# Mutating a helical minibinder against a thioredoxin

The target was a thioredoxin from Bacteroidota.

Target sequence: MKTKNLLSIALITLIVISCSNKEQTANNETKSNAIEINVDDASVTNVYYFHGKHRCKTCIAVSDLAKKTIEEHYADNNKVKFVEIDTSDKQFADLVDKYEVSWNALIITKGTKHIDITEQAFANAVNRPEELVKLLKDEVNKNL

Starting binder: SEEERRIIEEMIEIIDEIFYIIFQMLDELRQMEPSEEIERMMRILRRILRILMRIRQILEELLQ

Every structure and outcome below was predicted by computer, and none was checked by experiment.

## The first helix and its neighbours

The first design put p.Tyr20Leu in the binder's first helix and p.Ile58Arg in its second. The starting binder could not be placed reliably on the target, so neither old residue had assignable contacts. Relative to that start, the pair made the predicted interaction stronger, and it became the running best. Leu20 rested against target Thr58 and Phe122, while Arg58 found no lasting partner. Leucine may have suited that largely nonpolar patch, but neither mutation was tested alone.

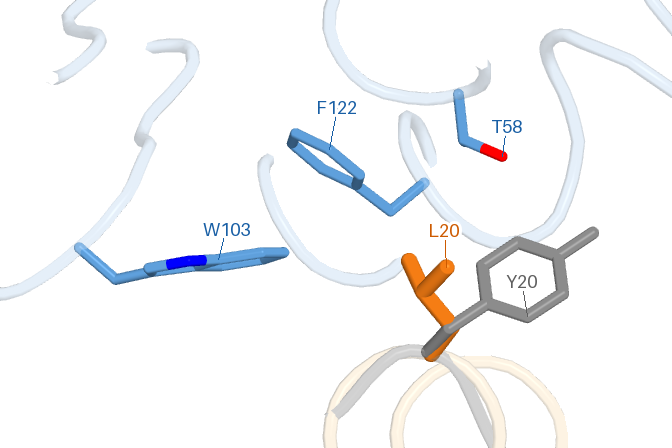
The p.Tyr20Leu site, with the old binder overlaid on the new pose: old side chain gray, new one orange, and target Thr58, Trp103 and Phe122 blue. In every panel, a dashed line is a polar contact in that particular model; the description keeps to bonds found in a majority of the models.

Next came p.Asp16His, p.Arg30Tyr and p.Arg46His. Asp16 had lain against target Trp103 and hydrogen-bonded to it, both arginines had formed salt bridges with target Glu119, and Arg30 had also touched target Gln120. This binder was predicted to be far looser than the running best and was dropped. It had no dependable placement, plausibly because neither tyrosine nor a mostly neutral histidine could replace the positive charges around the glutamate.

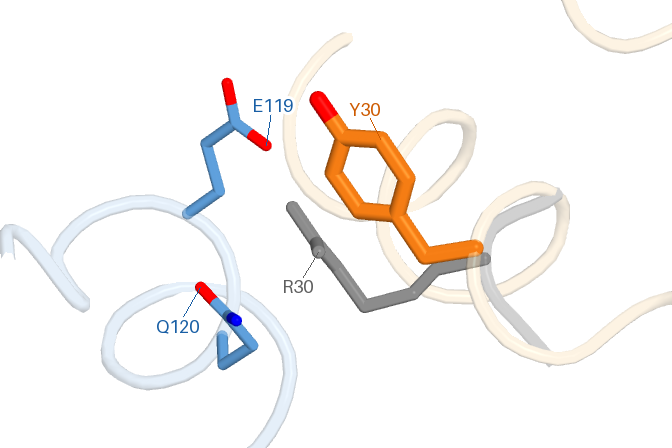
The p.Arg30Tyr site, overlaid on the earlier pose, with target Glu119 and Gln120.

Another design combined p.Phe19Tyr, p.Phe23Gln and p.Arg30Leu. Phe19 had contacted target Trp103, Phe23 target Trp103, Glu119 and Phe122, and Arg30 target Glu119 and Gln120. Against the target, this form performed about on a par with the running best in the prediction, and it was not kept. It docked differently: Tyr19 retained target Trp103 and hydrogen-bonded to target Asn104, Gln23 met target Cys56 and Phe122, and Leu30 met target Val126. The new contacts may have offset those lost.

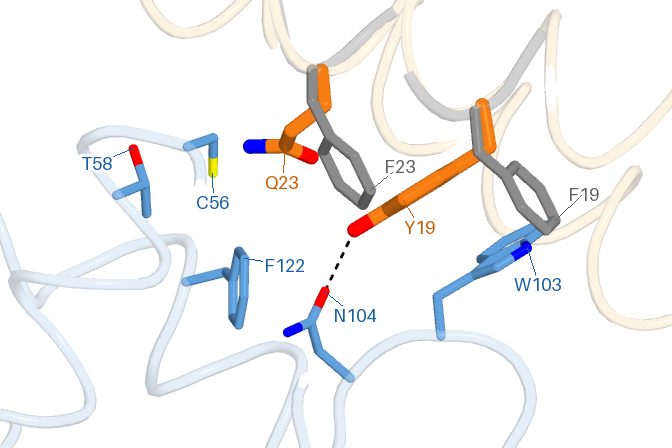
The p.Phe23Gln and p.Phe19Tyr sites, old binder overlaid on the new pose, with target Cys56, Thr58, Trp103, Asn104 and Phe122.

The mutations p.Leu20His, p.Phe23Met and p.Arg46Gln replaced two side chains lying against target Phe122 and one paired with target Glu119. Relative to the running best, they made the modelled interaction much weaker and were discarded. No trustworthy complex emerged to inspect. Disturbing the hydrophobic contacts while removing a salt bridge may have been too much at once.

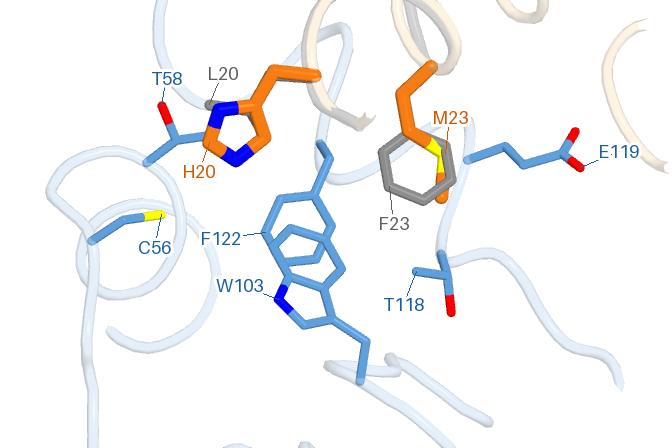
The p.Phe23Met and p.Leu20His sites, overlaid on the earlier pose, with target residues including Thr58, Trp103, Glu119 and Phe122.

## Around target Arg128 and Ser102

The single mutation p.Asp27Trp replaced a first-helix aspartate that had touched target Ala123, hydrogen-bonded to target Asn124 and formed a salt bridge with target Arg128. The binder came out likely tighter in the prediction and became the running best. In a shifted pose, Trp27 spread across target Ala123, Asn124, Arg128 and Glu131, and binder Gln24 gained a hydrogen bond to that arginine. A broad indole can lie against the carbon portions of polar side chains, which apparently outweighed an exposed salt bridge here.

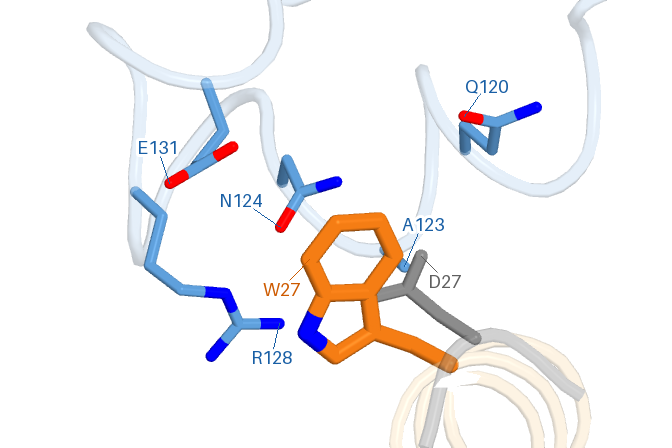
The p.Asp27Trp site with target Gln120, Ala123, Asn124, Arg128 and Glu131.

On the second helix, p.Gln57Asn shortened a residue with no persistent target contact. This form was computed to perform about as well as the running best and was not retained. Asn57 grazed target Ser102, the pose moved, and binder Arg30 lost contact with target Gln120. These small changes may have cancelled out.

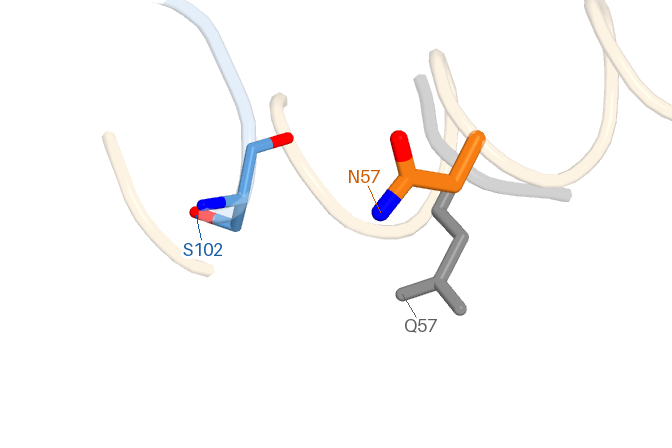
The p.Gln57Asn site with target Ser102.

Back on the first helix, p.Gln24Val replaced the glutamine hydrogen-bonded to target Arg128. Relative to the running best, it made the predicted interaction far weaker, so glutamine stayed. Val24 only brushed target Ala123. Valine lacks glutamine's reach and hydrogen-bonding group, and its beta branch suits helices less well, so several effects could have contributed.

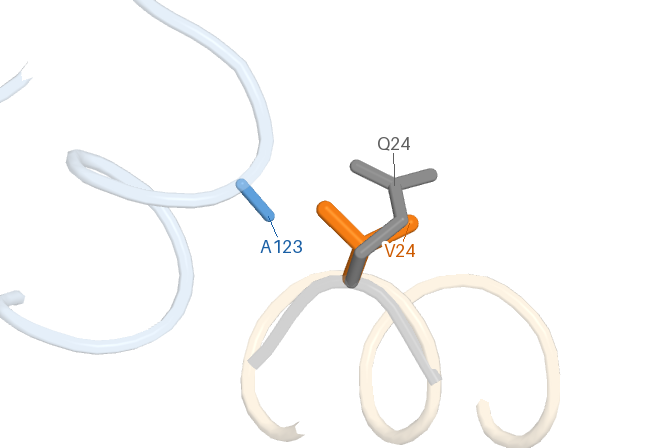
The p.Gln24Val site, old binder overlaid on the new pose, with target Ala123.

## The face toward target Trp103 and Phe122

The next design joined p.Gln24Val to p.Phe19Asn and p.Leu20Lys. Gln24 had bonded to target Arg128, Phe19 had leaned on target Trp103, and Leu20 on target Thr58 and Phe122. The prediction was for a much looser binder than the running best, and it was rejected. It had no reliable binding position. Polar side chains probably suited these nonpolar contacts poorly, although p.Gln24Val alone had already caused a large loss.

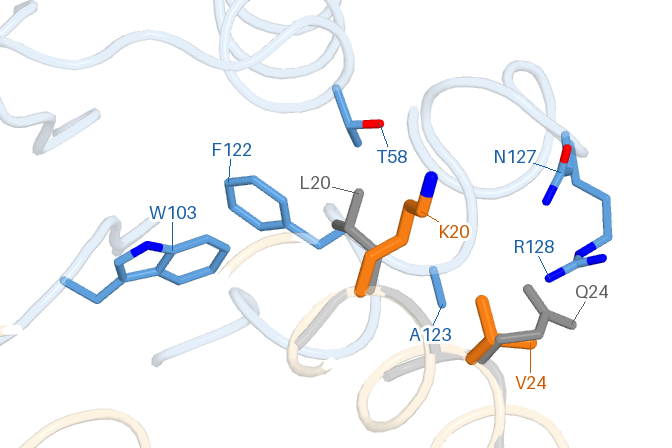
The p.Leu20Lys and p.Gln24Val sites, overlaid on the earlier pose, with target residues including Thr58, Phe122, Ala123 and Arg128.

With p.Phe19Leu, p.Phe23Tyr and p.Leu26Met, the changes ran along the first helix. Phe19 had touched target Trp103, Phe23 had sat among target Trp103, Glu119, Phe122 and Ala123, and Leu26 had met target Glu119. Against the target, this form was predicted to perform far worse than the running best and was dropped.

Leu19 still reached target Trp103, as Leu20 now did, but Tyr23 lost target Ala123 and Met26 only skimmed target Glu119. As the pose shifted, binder Gln24, Trp27 and Arg30 lost their respective links to target Arg128, Asn124 and Gln120. Chemically conservative swaps seem to have unsettled the fit of neighbouring residues.

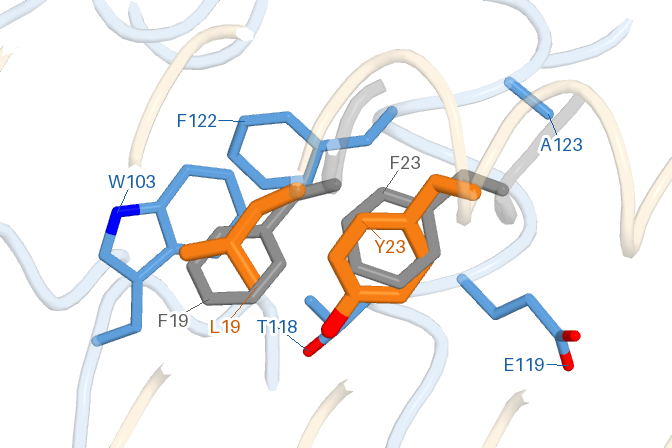
The p.Phe23Tyr and p.Phe19Leu sites with target Trp103, Thr118, Glu119, Phe122 and Ala123.

Near the end of the second helix, p.Glu61Arg reversed the charge of a residue with no stable target partner. Relative to the running best, it left the predicted interaction about equally strong and was not kept. Arg61 also held no lasting contact, which probably explains the indifference.

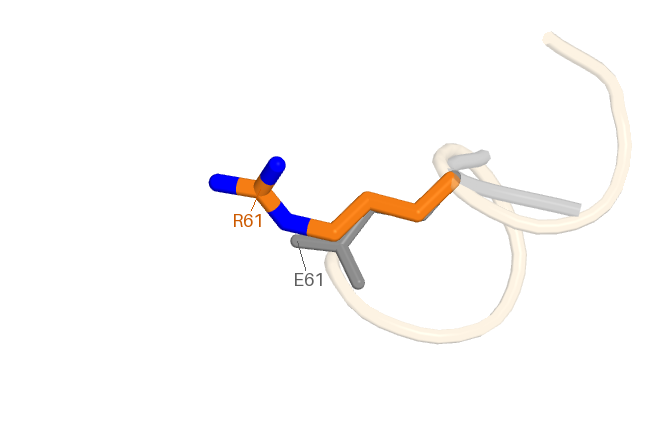
The p.Glu61Arg site, with no target residue near enough to draw.

Then came p.Leu20Trp, p.Phe23Tyr and p.Trp27Asn. Leu20 and Phe23 had shared target Phe122, while Trp27 had covered target Ala123, Asn124, Arg128 and Glu131. This binder was expected to be looser than the running best, which stood. Trp20 made only glancing contact with target Thr58, Phe122 and Asn127, Tyr23 lost target Trp103 and Ala123, and Asn27 kept only target Ala123. In the shifted pose, binder Glu60 reached target His54, but binder Asp16 left target Trp103. Thinner packing along the first helix was the likely cost.

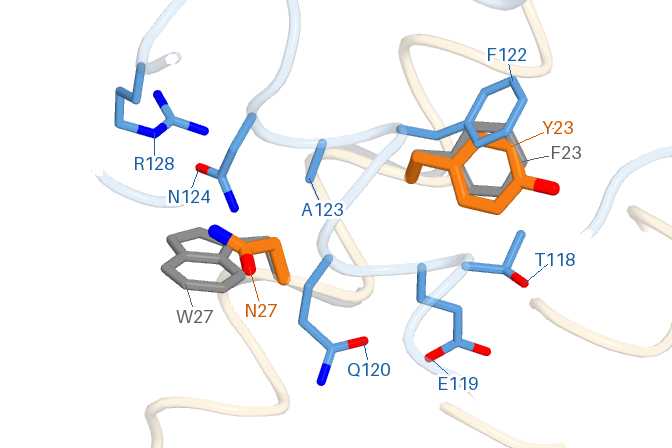
The p.Phe23Tyr and p.Trp27Asn sites, old binder overlaid on the new pose, with target residues including Glu119, Phe122, Ala123 and Arg128.

Alone, p.Trp27Lys exchanged the ring spanning target Ala123, Asn124, Arg128 and Glu131 for a flexible cation. Against the target, this form performed far worse than the running best in the model and was discarded. Lys27 touched target Ala123 and hydrogen-bonded to target Asn124, but sat near the like charge of target Arg128. Binder Gln24 lost its bond to that arginine, and binder Arg30 left target Gln120. Losing the ring's surface probably hurt, perhaps compounded by repulsion.

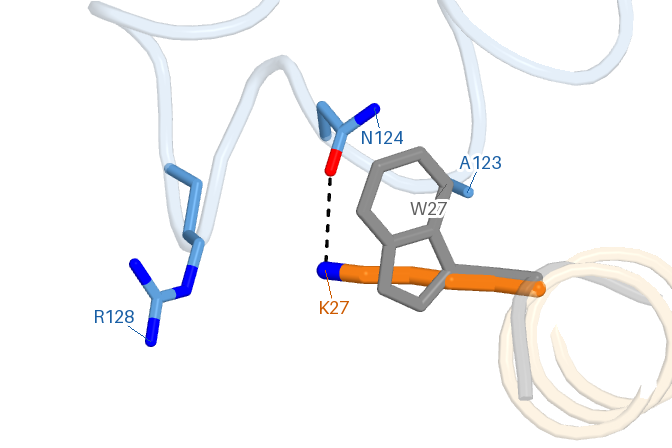
The p.Trp27Lys site, old binder overlaid on the new pose, with target Ala123, Asn124 and Arg128.

## Both helices, from target His54 to Asn124

The following design combined p.Phe19Met, p.Gln57Asn and p.Glu61Arg. Of the old residues, only Phe19 had a steady partner, target Trp103. Relative to the running best, the trio made the computed interaction stronger, and all three were carried forward.

Met19 stayed against target Trp103, and Asn57 hydrogen-bonded to the backbone of target Ser102. The pose shifted, giving binder Arg56 a hydrogen bond to the backbone of target His54 while binder Asp16 left target Trp103. Since the other two mutations had each been neutral alone, flexible methionine may have let the helices resettle, though the gain could have required the combination.

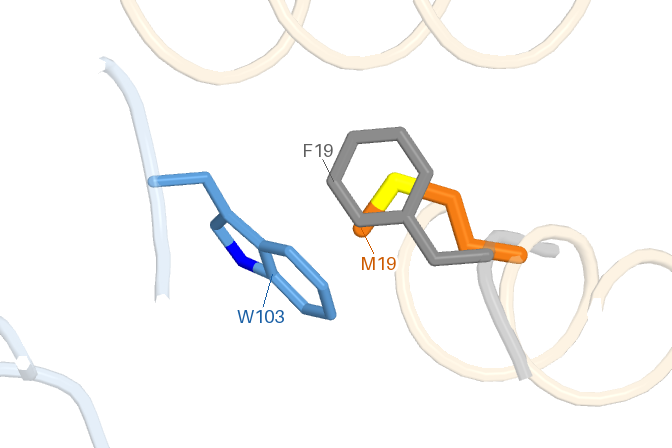
The p.Phe19Met site with target Trp103.

Two arginines changed in p.Arg30Pro and p.Arg56Leu. Arg30 had paired with target Glu119 and touched target Gln120, while Arg56 had hydrogen-bonded to target His54 and lain against target Trp103. The modelled binder was likely looser than the running best and was set aside. Pro30 had no regular contact, and Leu56 scarcely reached target Trp103. The binder moved, its Asp16 gaining target His54 and Cys56 as its Leu20 lost target Thr58. Lost polar contacts and proline's tendency to disrupt helices were both plausible causes.

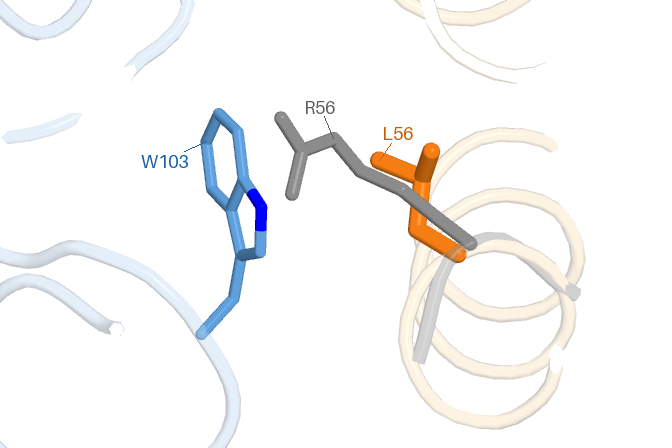
The p.Arg56Leu site, old binder overlaid on the new pose, with target Trp103.

In p.Trp27Gln, a neutral amide replaced the ring then resting on target Ala123, Asn124 and Arg128. Against the target, this form was predicted to fare much worse than the running best, so tryptophan stayed. Gln27 touched target Ala123 and hydrogen-bonded to target Asn124, but the pose moved and binder Gln24 lost its bond to target Arg128. A large loss without added charge suggested that the missing ring had also been lysine's main problem.

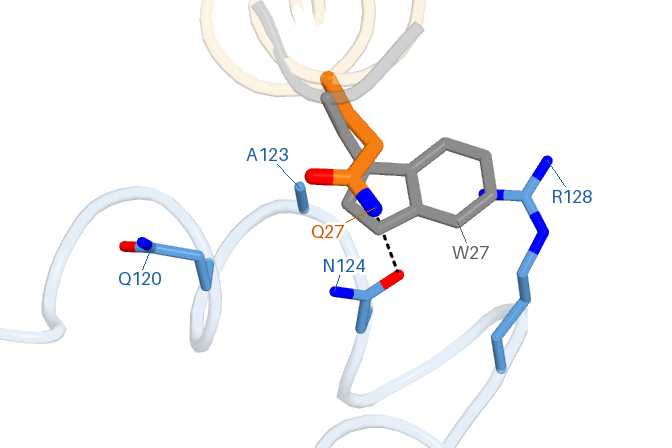
The p.Trp27Gln site with target Gln120, Ala123, Asn124 and Arg128.

On the second helix, p.Met53Ile changed a residue lying against target Trp103. Relative to the running best, it strengthened the predicted interaction and was kept. Ile53 contacted both Ser102 and Trp103 of the target. With a shift in pose, binder Asp16 met target Cys56, and binder Glu60 settled against target His54 and hydrogen-bonded to its backbone. Binder Leu20 lost target Thr58, and binder Gln24 lost its bond to target Arg128, so that bond was evidently dispensable here. The compact, branched side chain may have seated the second helix more snugly.

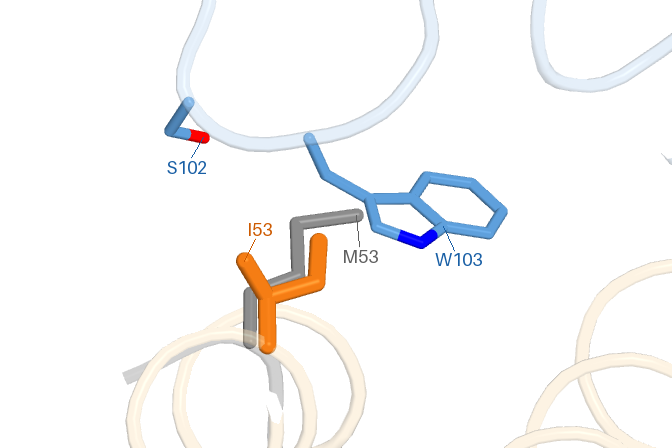
The p.Met53Ile site with target Ser102 and Trp103.

## The whole interface

That last design was the best overall, with a confidently modelled interface and a far better predicted result than the start. It carried p.Phe19Met, p.Tyr20Leu, p.Asp27Trp, p.Met53Ile, p.Gln57Asn, p.Ile58Arg and p.Glu61Arg.

Final binder: SEEERRIIEEMIEIIDEIMLIIFQMLWELRQMEPSEEIERMMRILRRILRILIRIRNRLERLLQ

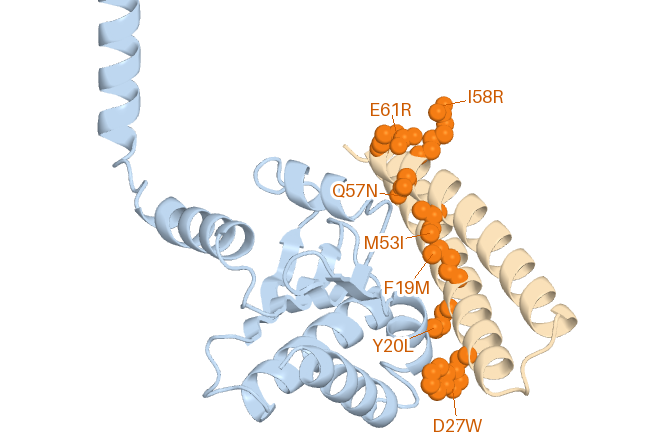
The final complex, target pale blue and binder pale orange, with side chains that differ from the start as orange spheres.

The predictions favored hydrophobic side chains around target Trp103, supplied by binder Met19, Phe23 and Ile53, with Phe23 also reaching target Glu119, Phe122 and Ala123. At binder position 27 they favored tryptophan's broad ring, which finally lay over target Gln120, Ala123, Asn124 and Glu131. Trp27 and Ile53 had the cleanest support, since each gave a gain alone.

Around that centre, the favored binder offered Arg30 and Arg46 as salt-bridge partners for target Glu119, with Leu26 alongside. Its polar Arg56, Asn57 and Glu60 hydrogen-bonded to the target backbone at His54 and Ser102, while its Ile12 and Asp16 rested against target His54 and Cys56 respectively.

The predictions argued against lysine or glutamine at binder position 27 and valine at 24. Less certainly, because the mutations came in groups, they disfavored tyrosine at 23, histidine, lysine or tryptophan at 20, and stripping away the arginines that faced target Glu119 and His54.